# Replacements in an antibody Fv against an ABM domain-containing protein

The target was an ABM domain-containing protein from Burkholderiaceae.

Target sequence (residues cited without a prefix): MAEVFAIAISVAKPGFEEKLADALDALLAPTHKEKGILEYEMYRDMRESRCFVFIERWENEETFNAHCNAPHINVYLERTKGWVESNKIHVLRKGK

Starting Fv (heavy chain H: and light chain L:, each numbered sequentially): VH: EVTLKESGPALVKPTQTLTLTCTFSGFSPDDYINYAGWIRQPPGKALEWLANIYLLGSKYYNPSLKNRLTISKDTSKNQVVLTMTNMDPVDTATYYCARGDRGALAVWGQGTMVTVSS VL: DIQMTQSPSSLSASVGDRVTITCLASEDLENYLAWYQQKPGKAPKLLIYAAYLRFSGVPSRFSGSGSGTDYTLTISSLQPEDFATYYCQQYRSMLFTFGGGTKVEIK

Predicted starting complex, target first:
Amino acid sequence: MAEVFAIAISVAKPGFEEKLADALDALLAPTHKEKGILEYEMYRDMRESRCFVFIERWENEETFNAHCNAPHINVYLERTKGWVESNKIHVLRKGK
Amino acid sequence: EVTLKESGPALVKPTQTLTLTCTFSGFSPDDYINYAGWIRQPPGKALEWLANIYLLGSKYYNPSLKNRLTISKDTSKNQVVLTMTNMDPVDTATYYCARGDRGALAVWGQGTMVTVSS
Amino acid sequence: DIQMTQSPSSLSASVGDRVTITCLASEDLENYLAWYQQKPGKAPKLLIYAAYLRFSGVPSRFSGSGSGTDYTLTISSLQPEDFATYYCQQYRSMLFTFGGGTKVEIK
């Protein structure tokens, strides 16, 4: 099964940048304990402080789907519902 | 708003192949990972999961039925198709399609009753 | 396969009663558990996911609890519209399984 690469982009509403940053940071430890995790790192855009980017790599689609369905992800989504302006996920396979 | 509708025959003879189609309507802009699935319910009995198909095409089947089931999708028609071979009267049930959201089966079709008899 | 055992299979209760439905899994679900309500002749509706998160529009009298292999759906004050069959379902595995269902009848 092929590895899954994902880029997740979250933009905070104005004034919620630090709240969203804290909530996103809280995902790192539980996600690094998940089966099939290869890479899961958060970055903050150097020009737009409201923009956060996760760079993710998973062993296969099964492990990526399990992550997306995880209770800690569901809790994060409910916690941050009013803080997020936009979310965008690119689920990628190696080119070709 | 996303809605689902099952279509297919109401009556199937034993040994025949059942083909069910789930047609999606509407828009879901906040989905990170989508899957579609099929669940059946014999009259008066519990729900039984049949199959799921995920965004990238991974497919999962109920192990007790996997030799009889095929799930596929046609993105150009917004459809997910279930095929079940060698139908038997015990397969008489209401068949539902459903869509996954946040891991759970969040949106269900109304169901279609399939009777298997001579 | 993850086995799901749901109890009781049926119950009768009065309006205003506290109702508890139990679901036992054959292995640790890590809170990958959902509860559904199904009224006669209708498709199931999602009530609870992630063991304890209420789905949109679900009344606060419905709550989920538990962990590991033991999970509970509680209706804190039963209402006439809560007459239905309730199902638990695990999604810890990619191979989903449902509990056997609990029929709740209003006295």

All structures and effects on binding described here were computed predictions, and none was measured in a laboratory.

## 1. L:Y52F

With L:Y52F, in CDR-L2, the predicted association with the target improved. L:Tyr52 had only grazed target Val75, whereas L:Phe52 packed against it. Without the hydroxyl, the ring was probably a better partner for the nonpolar valine side chain. This variant became the baseline.

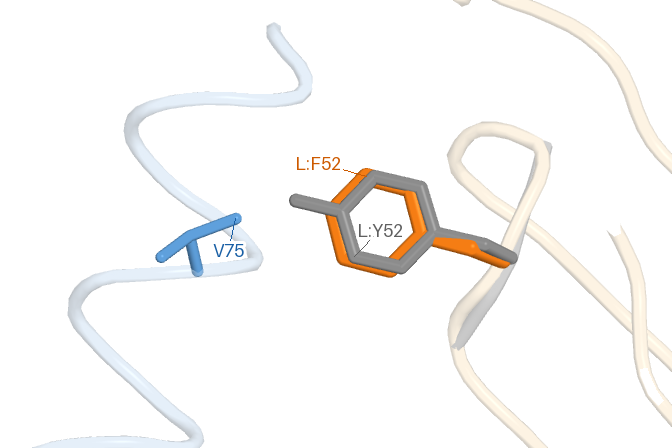
L:Y52F beside target Val75, with the old side chain in gray, the new one in orange and the target residue in blue. Dashes in these pictures mark polar contacts in a single prediction; the description keeps to bonds found in a majority of the models.

## 2. H:D101E

H:D101E, in CDR-H3, yielded a binder predicted to grip the target about as firmly as the baseline. Neither aspartate nor the longer glutamate kept a lasting contact with the target, so the replacement preserved the charge and apparently gained no partner. It was not kept.

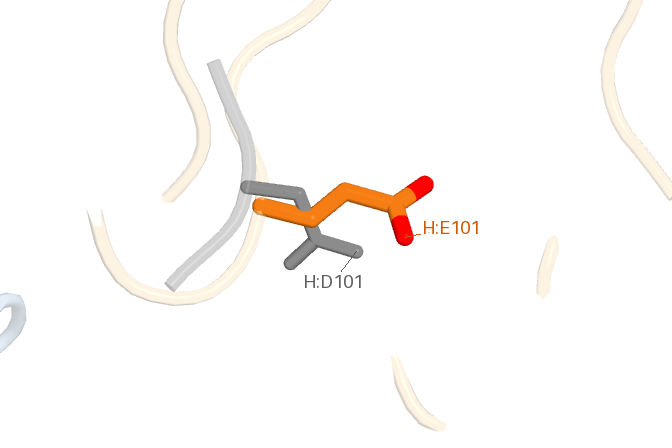
H:D101E, with no target residue near enough to be drawn.

## 3. L:Y91S

Predicted affinity after L:Y91S, in CDR-L3, was reduced. L:Tyr91 had rested against target Asn69, a contact the much smaller serine did not maintain. L:Tyr32 also lost its hydrogen bond to the backbone of target Ala66. In this baseline the ring seemed to supply useful packing and perhaps to steady L:Tyr32, and the tyrosine stayed.

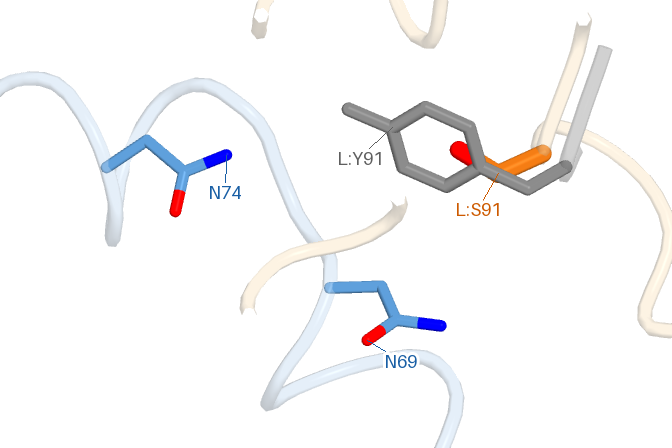
L:Y91S with target Asn69 and Asn74.

## 4. H:I33R/L:M94S

With H:I33R/L:M94S, the modelled association improved. In CDR-H1, H:Ile33 had lain against target Cys68 and Ile89, and arginine retained the Cys68 contact. In CDR-L3, L:Met94 had touched target Glu62 and Ala66, while serine stayed against Glu62 and hydrogen-bonded to it, a natural pairing of hydroxyl and carboxylate.

Elsewhere, H:Tyr32 picked up target Phe64 and L:Tyr32 packed against Ala66, while L:Tyr32 and L:Tyr91 both lost their packing against Asn69. This comparison could not divide the credit between the replacements. Both entered the baseline.

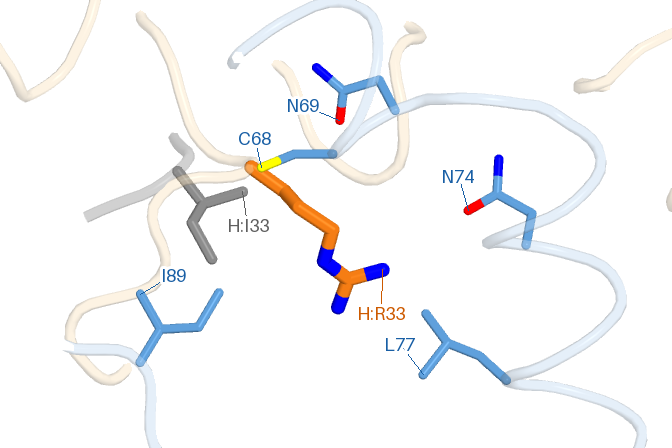
H:I33R with target Cys68, Asn69, Asn74, Leu77 and Ile89.

## 5. H:S58T

H:S58T, in CDR-H2, gave a binder expected to grip the target less firmly than the baseline. Threonine packed against target Glu61 and hydrogen-bonded to it, as serine had. The losses lay in CDR-H1, where H:Tyr32 left Phe64 and H:Arg33 left Cys68. The added methyl group may have shifted how the heavy chain sat. Serine was retained.

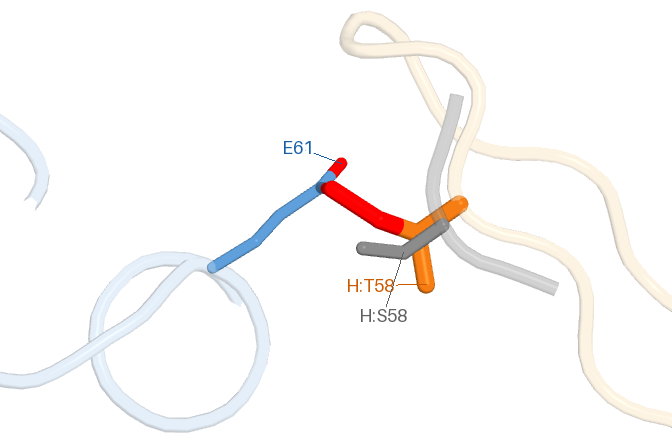
H:S58T with target Glu61.

## 6. L:Y91S

Computed affinity after L:Y91S, now made alongside H:Arg33 and L:Ser94, was improved. By this stage L:Tyr91 only brushed target Asn69, so little was given up for a serine that made no stable contact. H:Arg33 and H:Arg102 gained backbone hydrogen bonds to Asn69, and H:Ser58 bonded to target Asn65. In exchange, H:Gly103 lost its backbone bond to Asn69, H:Tyr32 left Phe64, and L:Tyr32 stopped packing against Ala66.

The same replacement had been unfavorable in variant 3. A plausible reading was that once the ring had stopped packing, removing it let the heavy-chain loops settle around Asn69. This variant became the baseline.

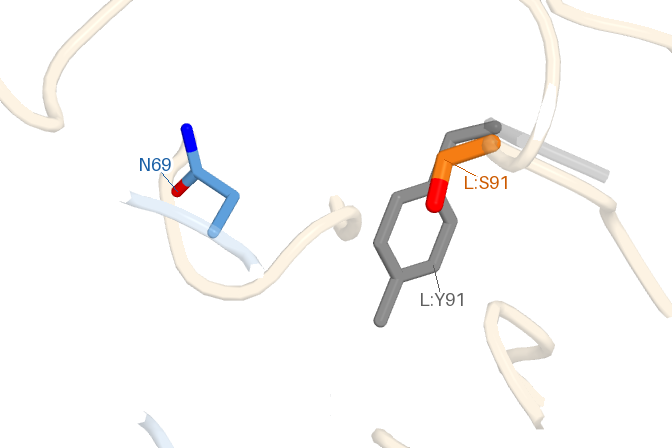
L:Y91S with target Asn69.

## 7. L:S94M

With L:S94M, which restored the starting residue, the predicted association deteriorated sharply. Methionine spread across target Glu62, Asn65 and Ala66 but could not reproduce serine's hydrogen bond to Glu62. Bonds from H:Arg33 to Asn69, H:Ser58 to Asn65 and L:Tyr32 to Ala66 also disappeared, although H:Tyr54 and H:Tyr60 formed new ones. The bulkier side chain seemed to rearrange a polar network that was worth more than the extra packing. L:Ser94 stayed.

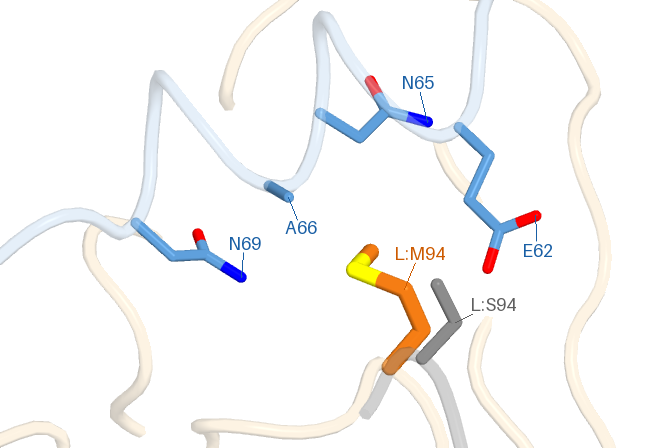
L:S94M with target Glu62, Asn65, Ala66 and Asn69.

## 8. H:D101M/H:R102A

H:D101M/H:R102A, in CDR-H3, yielded a binder modelled as gripping less firmly than the baseline. H:Met101, like the aspartate before it, only skimmed target Asn69. H:Ala102 kept the backbone hydrogen bonds to Asn69 and Asn74, which need no long side chain, but lost arginine's packing against Asn74. H:Arg33 also lost its backbone bond to Asn69. These losses may have outweighed gains elsewhere, though neither replacement was tested alone. The pair was dropped.

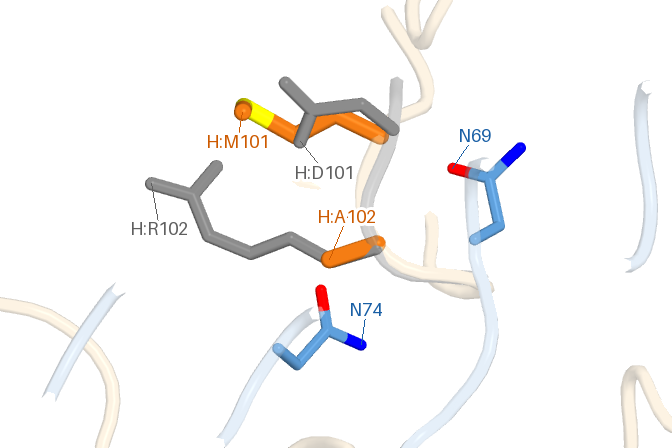
H:D101M/H:R102A with target Asn69 and Asn74.

## 9. L:N31G

Predicted affinity after L:N31G, in CDR-L1, was essentially unchanged. L:Asn31 had packed against target Pro71, which glycine scarcely reached, and H:Gly103 regained its backbone hydrogen bond to Asn69. Either the asparagine contact was worth little or the regained bond offset its loss. The baseline stood.

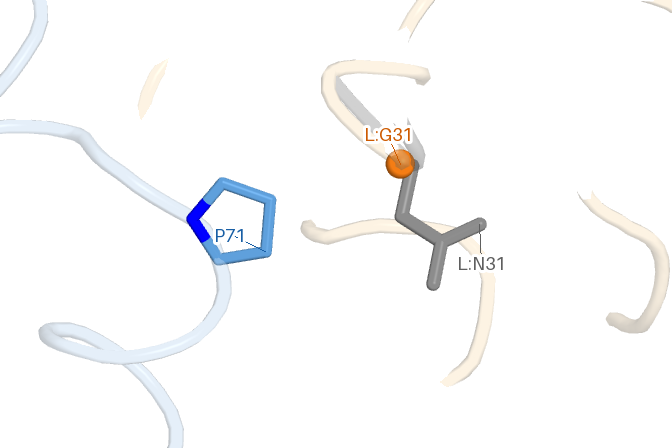
L:N31G with target Pro71.

## 10. L:E30Y

With L:E30Y, also in CDR-L1, the modelled association seemed to hold. Glutamate and tyrosine each made only glancing contact with target Pro71. Exchanging a negative charge for an aromatic ring to so little effect suggested a tolerant position at the rim of the interface. The replacement was not adopted.

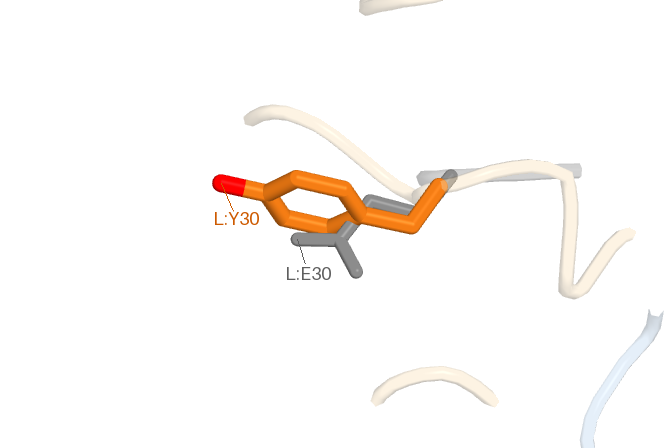
L:E30Y, with no target residue close enough to appear.

## 11. H:R33A/H:S58T

H:R33A/H:S58T produced a binder predicted to grip far less firmly than the baseline. In the baseline, H:Arg33 packed against target Cys68 and Leu77, hydrogen-bonded to Asn74 and the Cys68 backbone, and made a backbone bond to Asn69. Alanine kept none of this. H:Thr58 formed hydrogen bonds to Glu61 in place of serine's bond to Asn65.

Losing the arginine network probably mattered, but H:S58T had been unfavorable alone in variant 5 and may have shared the blame. Neither was kept.

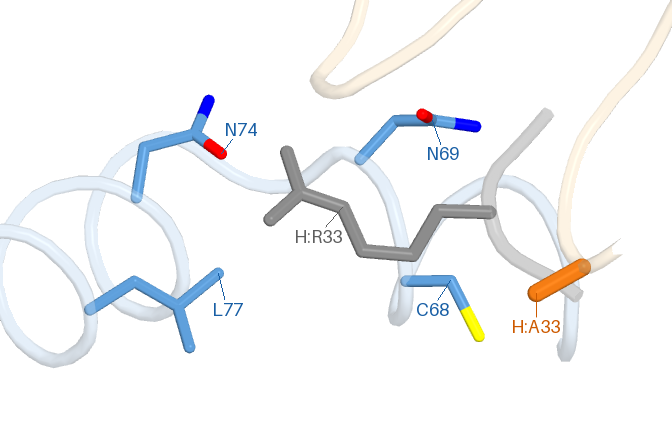
H:R33A with target Cys68, Asn69, Asn74 and Leu77.

## 12. L:S94K

Expected affinity after L:S94K was reduced. Lysine touched target Glu62, but despite their opposite charges no salt bridge appeared, and serine's hydrogen bond was gone. H:Arg33 lost Leu77, H:Leu56 lost Val91 and H:Ser58 lost Asn65, while CDR-H2 gained backbone bonds to Glu61. As with methionine, a long side chain seemed to fit this site less well than a short hydroxyl. Serine remained.

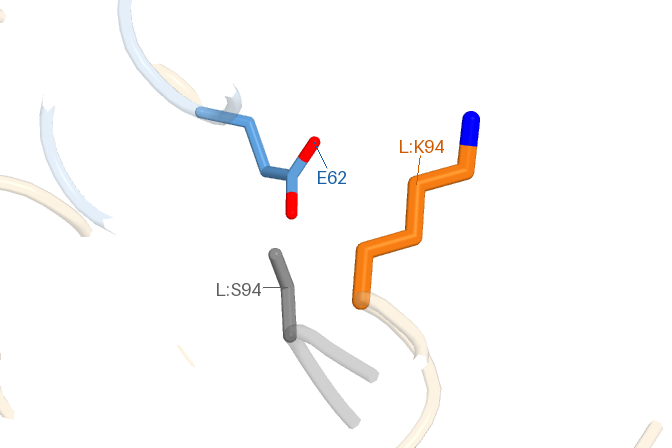
L:S94K with target Glu62.

## 13. H:R33T

With H:R33T, the computed association deteriorated. Threonine still sat against target Cys68, but arginine's hydrogen bonds and its Leu77 contact were lost. New salt bridges from H:Asp30 to target Lys88 and from H:Arg102 to Glu78 did not make up the difference. Polarity without arginine's reach appeared insufficient, and the baseline was kept.

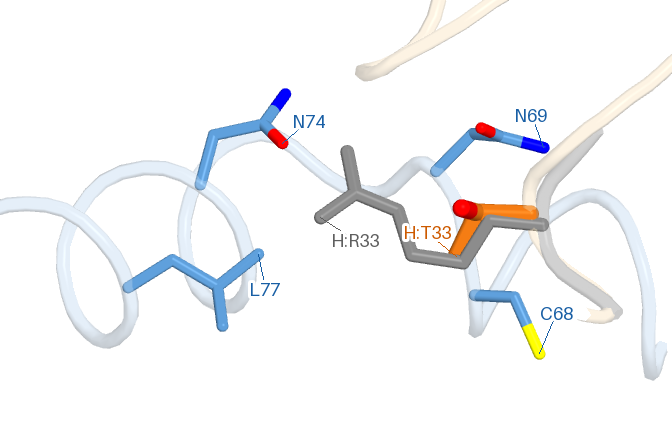
H:R33T with target Cys68, Asn69, Asn74 and Leu77.

## 14. H:Y54Q/L:E30W

H:Y54Q/L:E30W yielded a binder expected to grip about as firmly as the baseline. In CDR-H2, H:Tyr54 had leaned on target Asn65. Glutamine kept that contact, added a hydrogen bond to it and reached Glu61. At the rim, L:Trp30 lay against target Lys33, whereas glutamate had only grazed Pro71. However, H:Tyr32 lost Val91, H:Arg33 lost Leu77 and H:Ser58 lost its bond to Asn65. Gains and losses may have cancelled, and the pair was not carried forward.

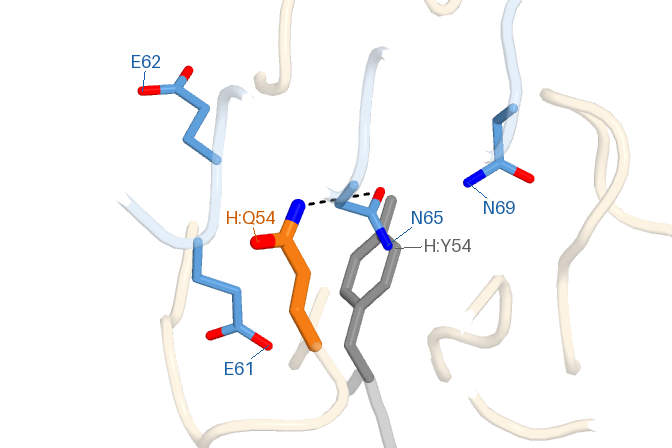
H:Y54Q with target Glu61, Glu62, Asn65 and Asn69.

## 15. L:Y49V/L:L53F

Predicted affinity after L:Y49V/L:L53F was greatly reduced. The framework residue L:Tyr49 had packed against target Asn74 and hydrogen-bonded to Glu78, but valine, shorter and without a hydroxyl, hardly reached Asn74. In CDR-L2, L:Phe53 kept leucine's contacts with Asn74 and Val75 and added Glu78. H:Arg33 meanwhile lost its hold on Asn69 and Leu77. The missing tyrosine was a plausible cause, though the larger phenylalanine could also have disturbed the fit. Both replacements were discarded.

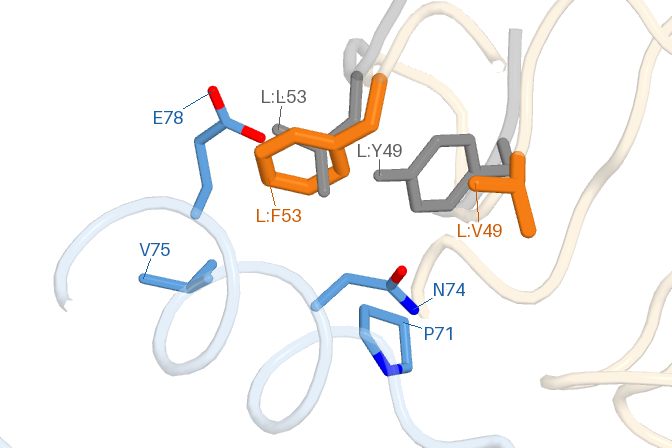
L:Y49V/L:L53F with target Pro71, Asn74, Val75 and Glu78.

## 16. H:R33I

With H:R33I, a return to the starting residue, the modelled association deteriorated. Isoleucine retained only the packing against target Cys68, and its hydrocarbon side chain could not replace arginine's hydrogen bonds. As in variant 13, a salt bridge from H:Arg102 to Glu78 did not compensate. This single reversal indicated that arginine contributed in its own right in this baseline, and it stayed.

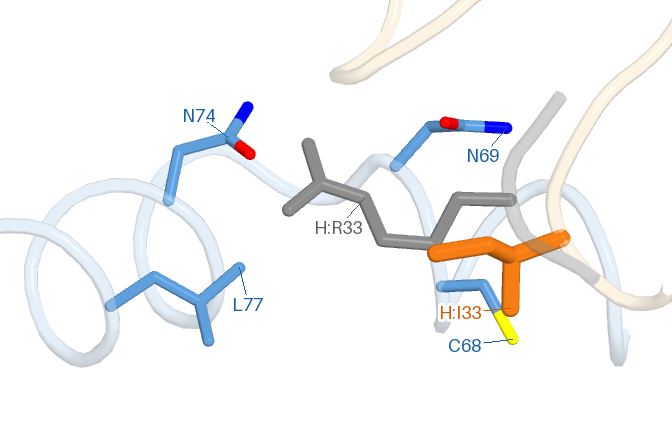
H:R33I with target Cys68, Asn69, Asn74 and Leu77.

## 17. H:R33I/L:F52P

H:R33I/L:F52P gave a binder predicted to grip less firmly than the baseline. H:Ile33 now kept none of arginine's contacts, even with target Cys68, and L:Pro52 gave up phenylalanine's packing against Val75. Proline may also have constrained the CDR-L2 backbone. H:Tyr32 came away from Ile89, and L:Ser94 stopped packing against Glu62. Since H:R33I was unfavorable alone, the proline's share remained uncertain. Neither was adopted.

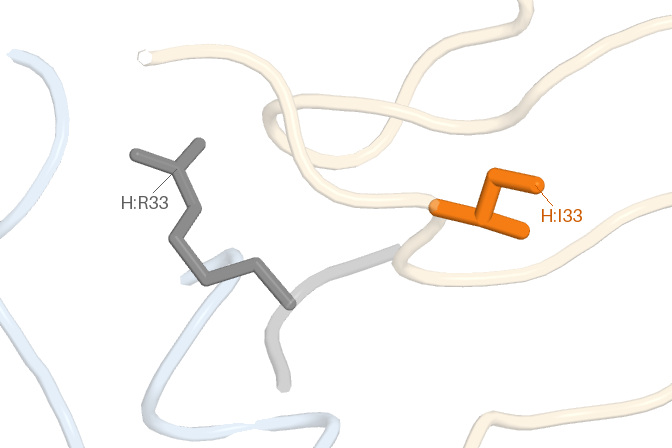
H:R33I, with the old binder overlaid on the new pose and no target residue near enough to be drawn.

## 18. L:R92G

Computed affinity after L:R92G, in CDR-L3, was about the same. L:Arg92 had only brushed target Lys35, a residue of like charge, and glycine made no lasting contact. H:Ser58 gained a backbone hydrogen bond to Glu61. The arginine appeared to add little at the interface, and the baseline was left as it was.

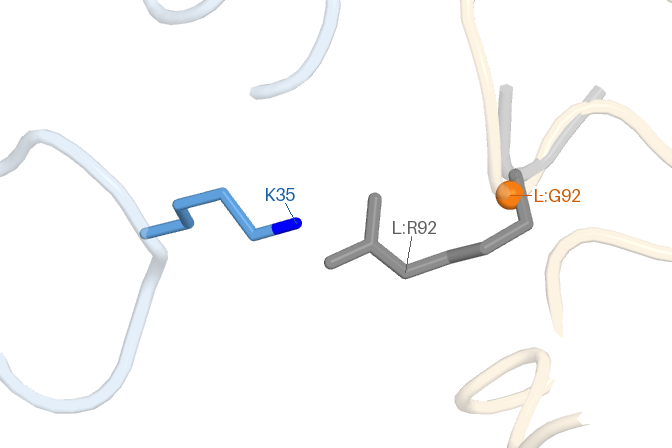
L:R92G with target Lys35.

## The resulting design

The best design was variant 6, which carried H:I33R/L:Y52F/L:Y91S/L:M94S. It was predicted to bind far better than the starting Fv, and its interface was modelled with confidence.

Final Fv: VH: EVTLKESGPALVKPTQTLTLTCTFSGFSPDDYRNYAGWIRQPPGKALEWLANIYLLGSKYYNPSLKNRLTISKDTSKNQVVLTMTNMDPVDTATYYCARGDRGALAVWGQGTMVTVSS VL: DIQMTQSPSSLSASVGDRVTITCLASEDLENYLAWYQQKPGKAPKLLIYAAFLRFSGVPSRFSGSGSGTDYTLTISSLQPEDFATYYCQQSRSSLFTFGGGTKVEIK

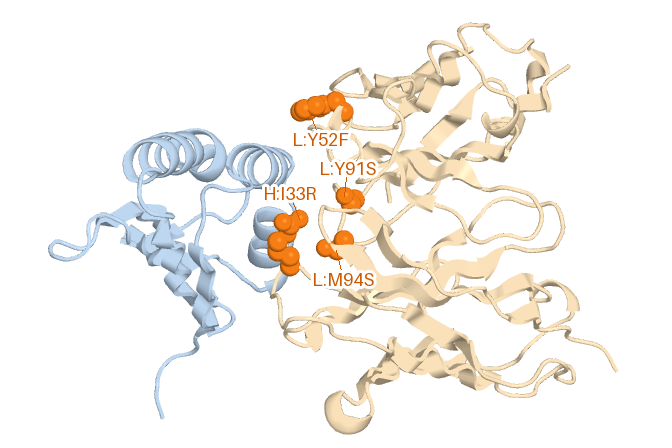
The whole final complex, with the target in pale blue, the binder in pale orange and the side chains that differ from the start as orange spheres.

## What this target wanted from a binder

The predictions favored a long hydrogen-bond donor at H:33, where arginine engaged target Cys68, Asn69, Asn74 and Leu77. They favored small hydroxyl side chains facing the target's acidic pair, with H:Ser58 at Glu61 and L:Ser94 at Glu62. Around target Asn74, Val75 and Glu78, the preferred design placed a nonpolar ring at L:52 and kept L:Tyr49 and L:Leu53 together. Serine at L:91 was favored only once H:Arg33 and L:Ser94 were present, so a rejected replacement was worth revisiting after the interface had changed.

The changes to avoid, according to the predictions, were shorter side chains at H:33, long ones at L:94, threonine at H:58, and the pairs L:Y49V/L:L53F and H:D101M/H:R102A. The peripheral positions L:30, L:31 and L:92 tolerated the replacements tried but gave no gain. Extra packing or a new salt bridge did not improve predicted binding when it came at the expense of the hydrogen bonds made by H:Arg33 or L:Ser94.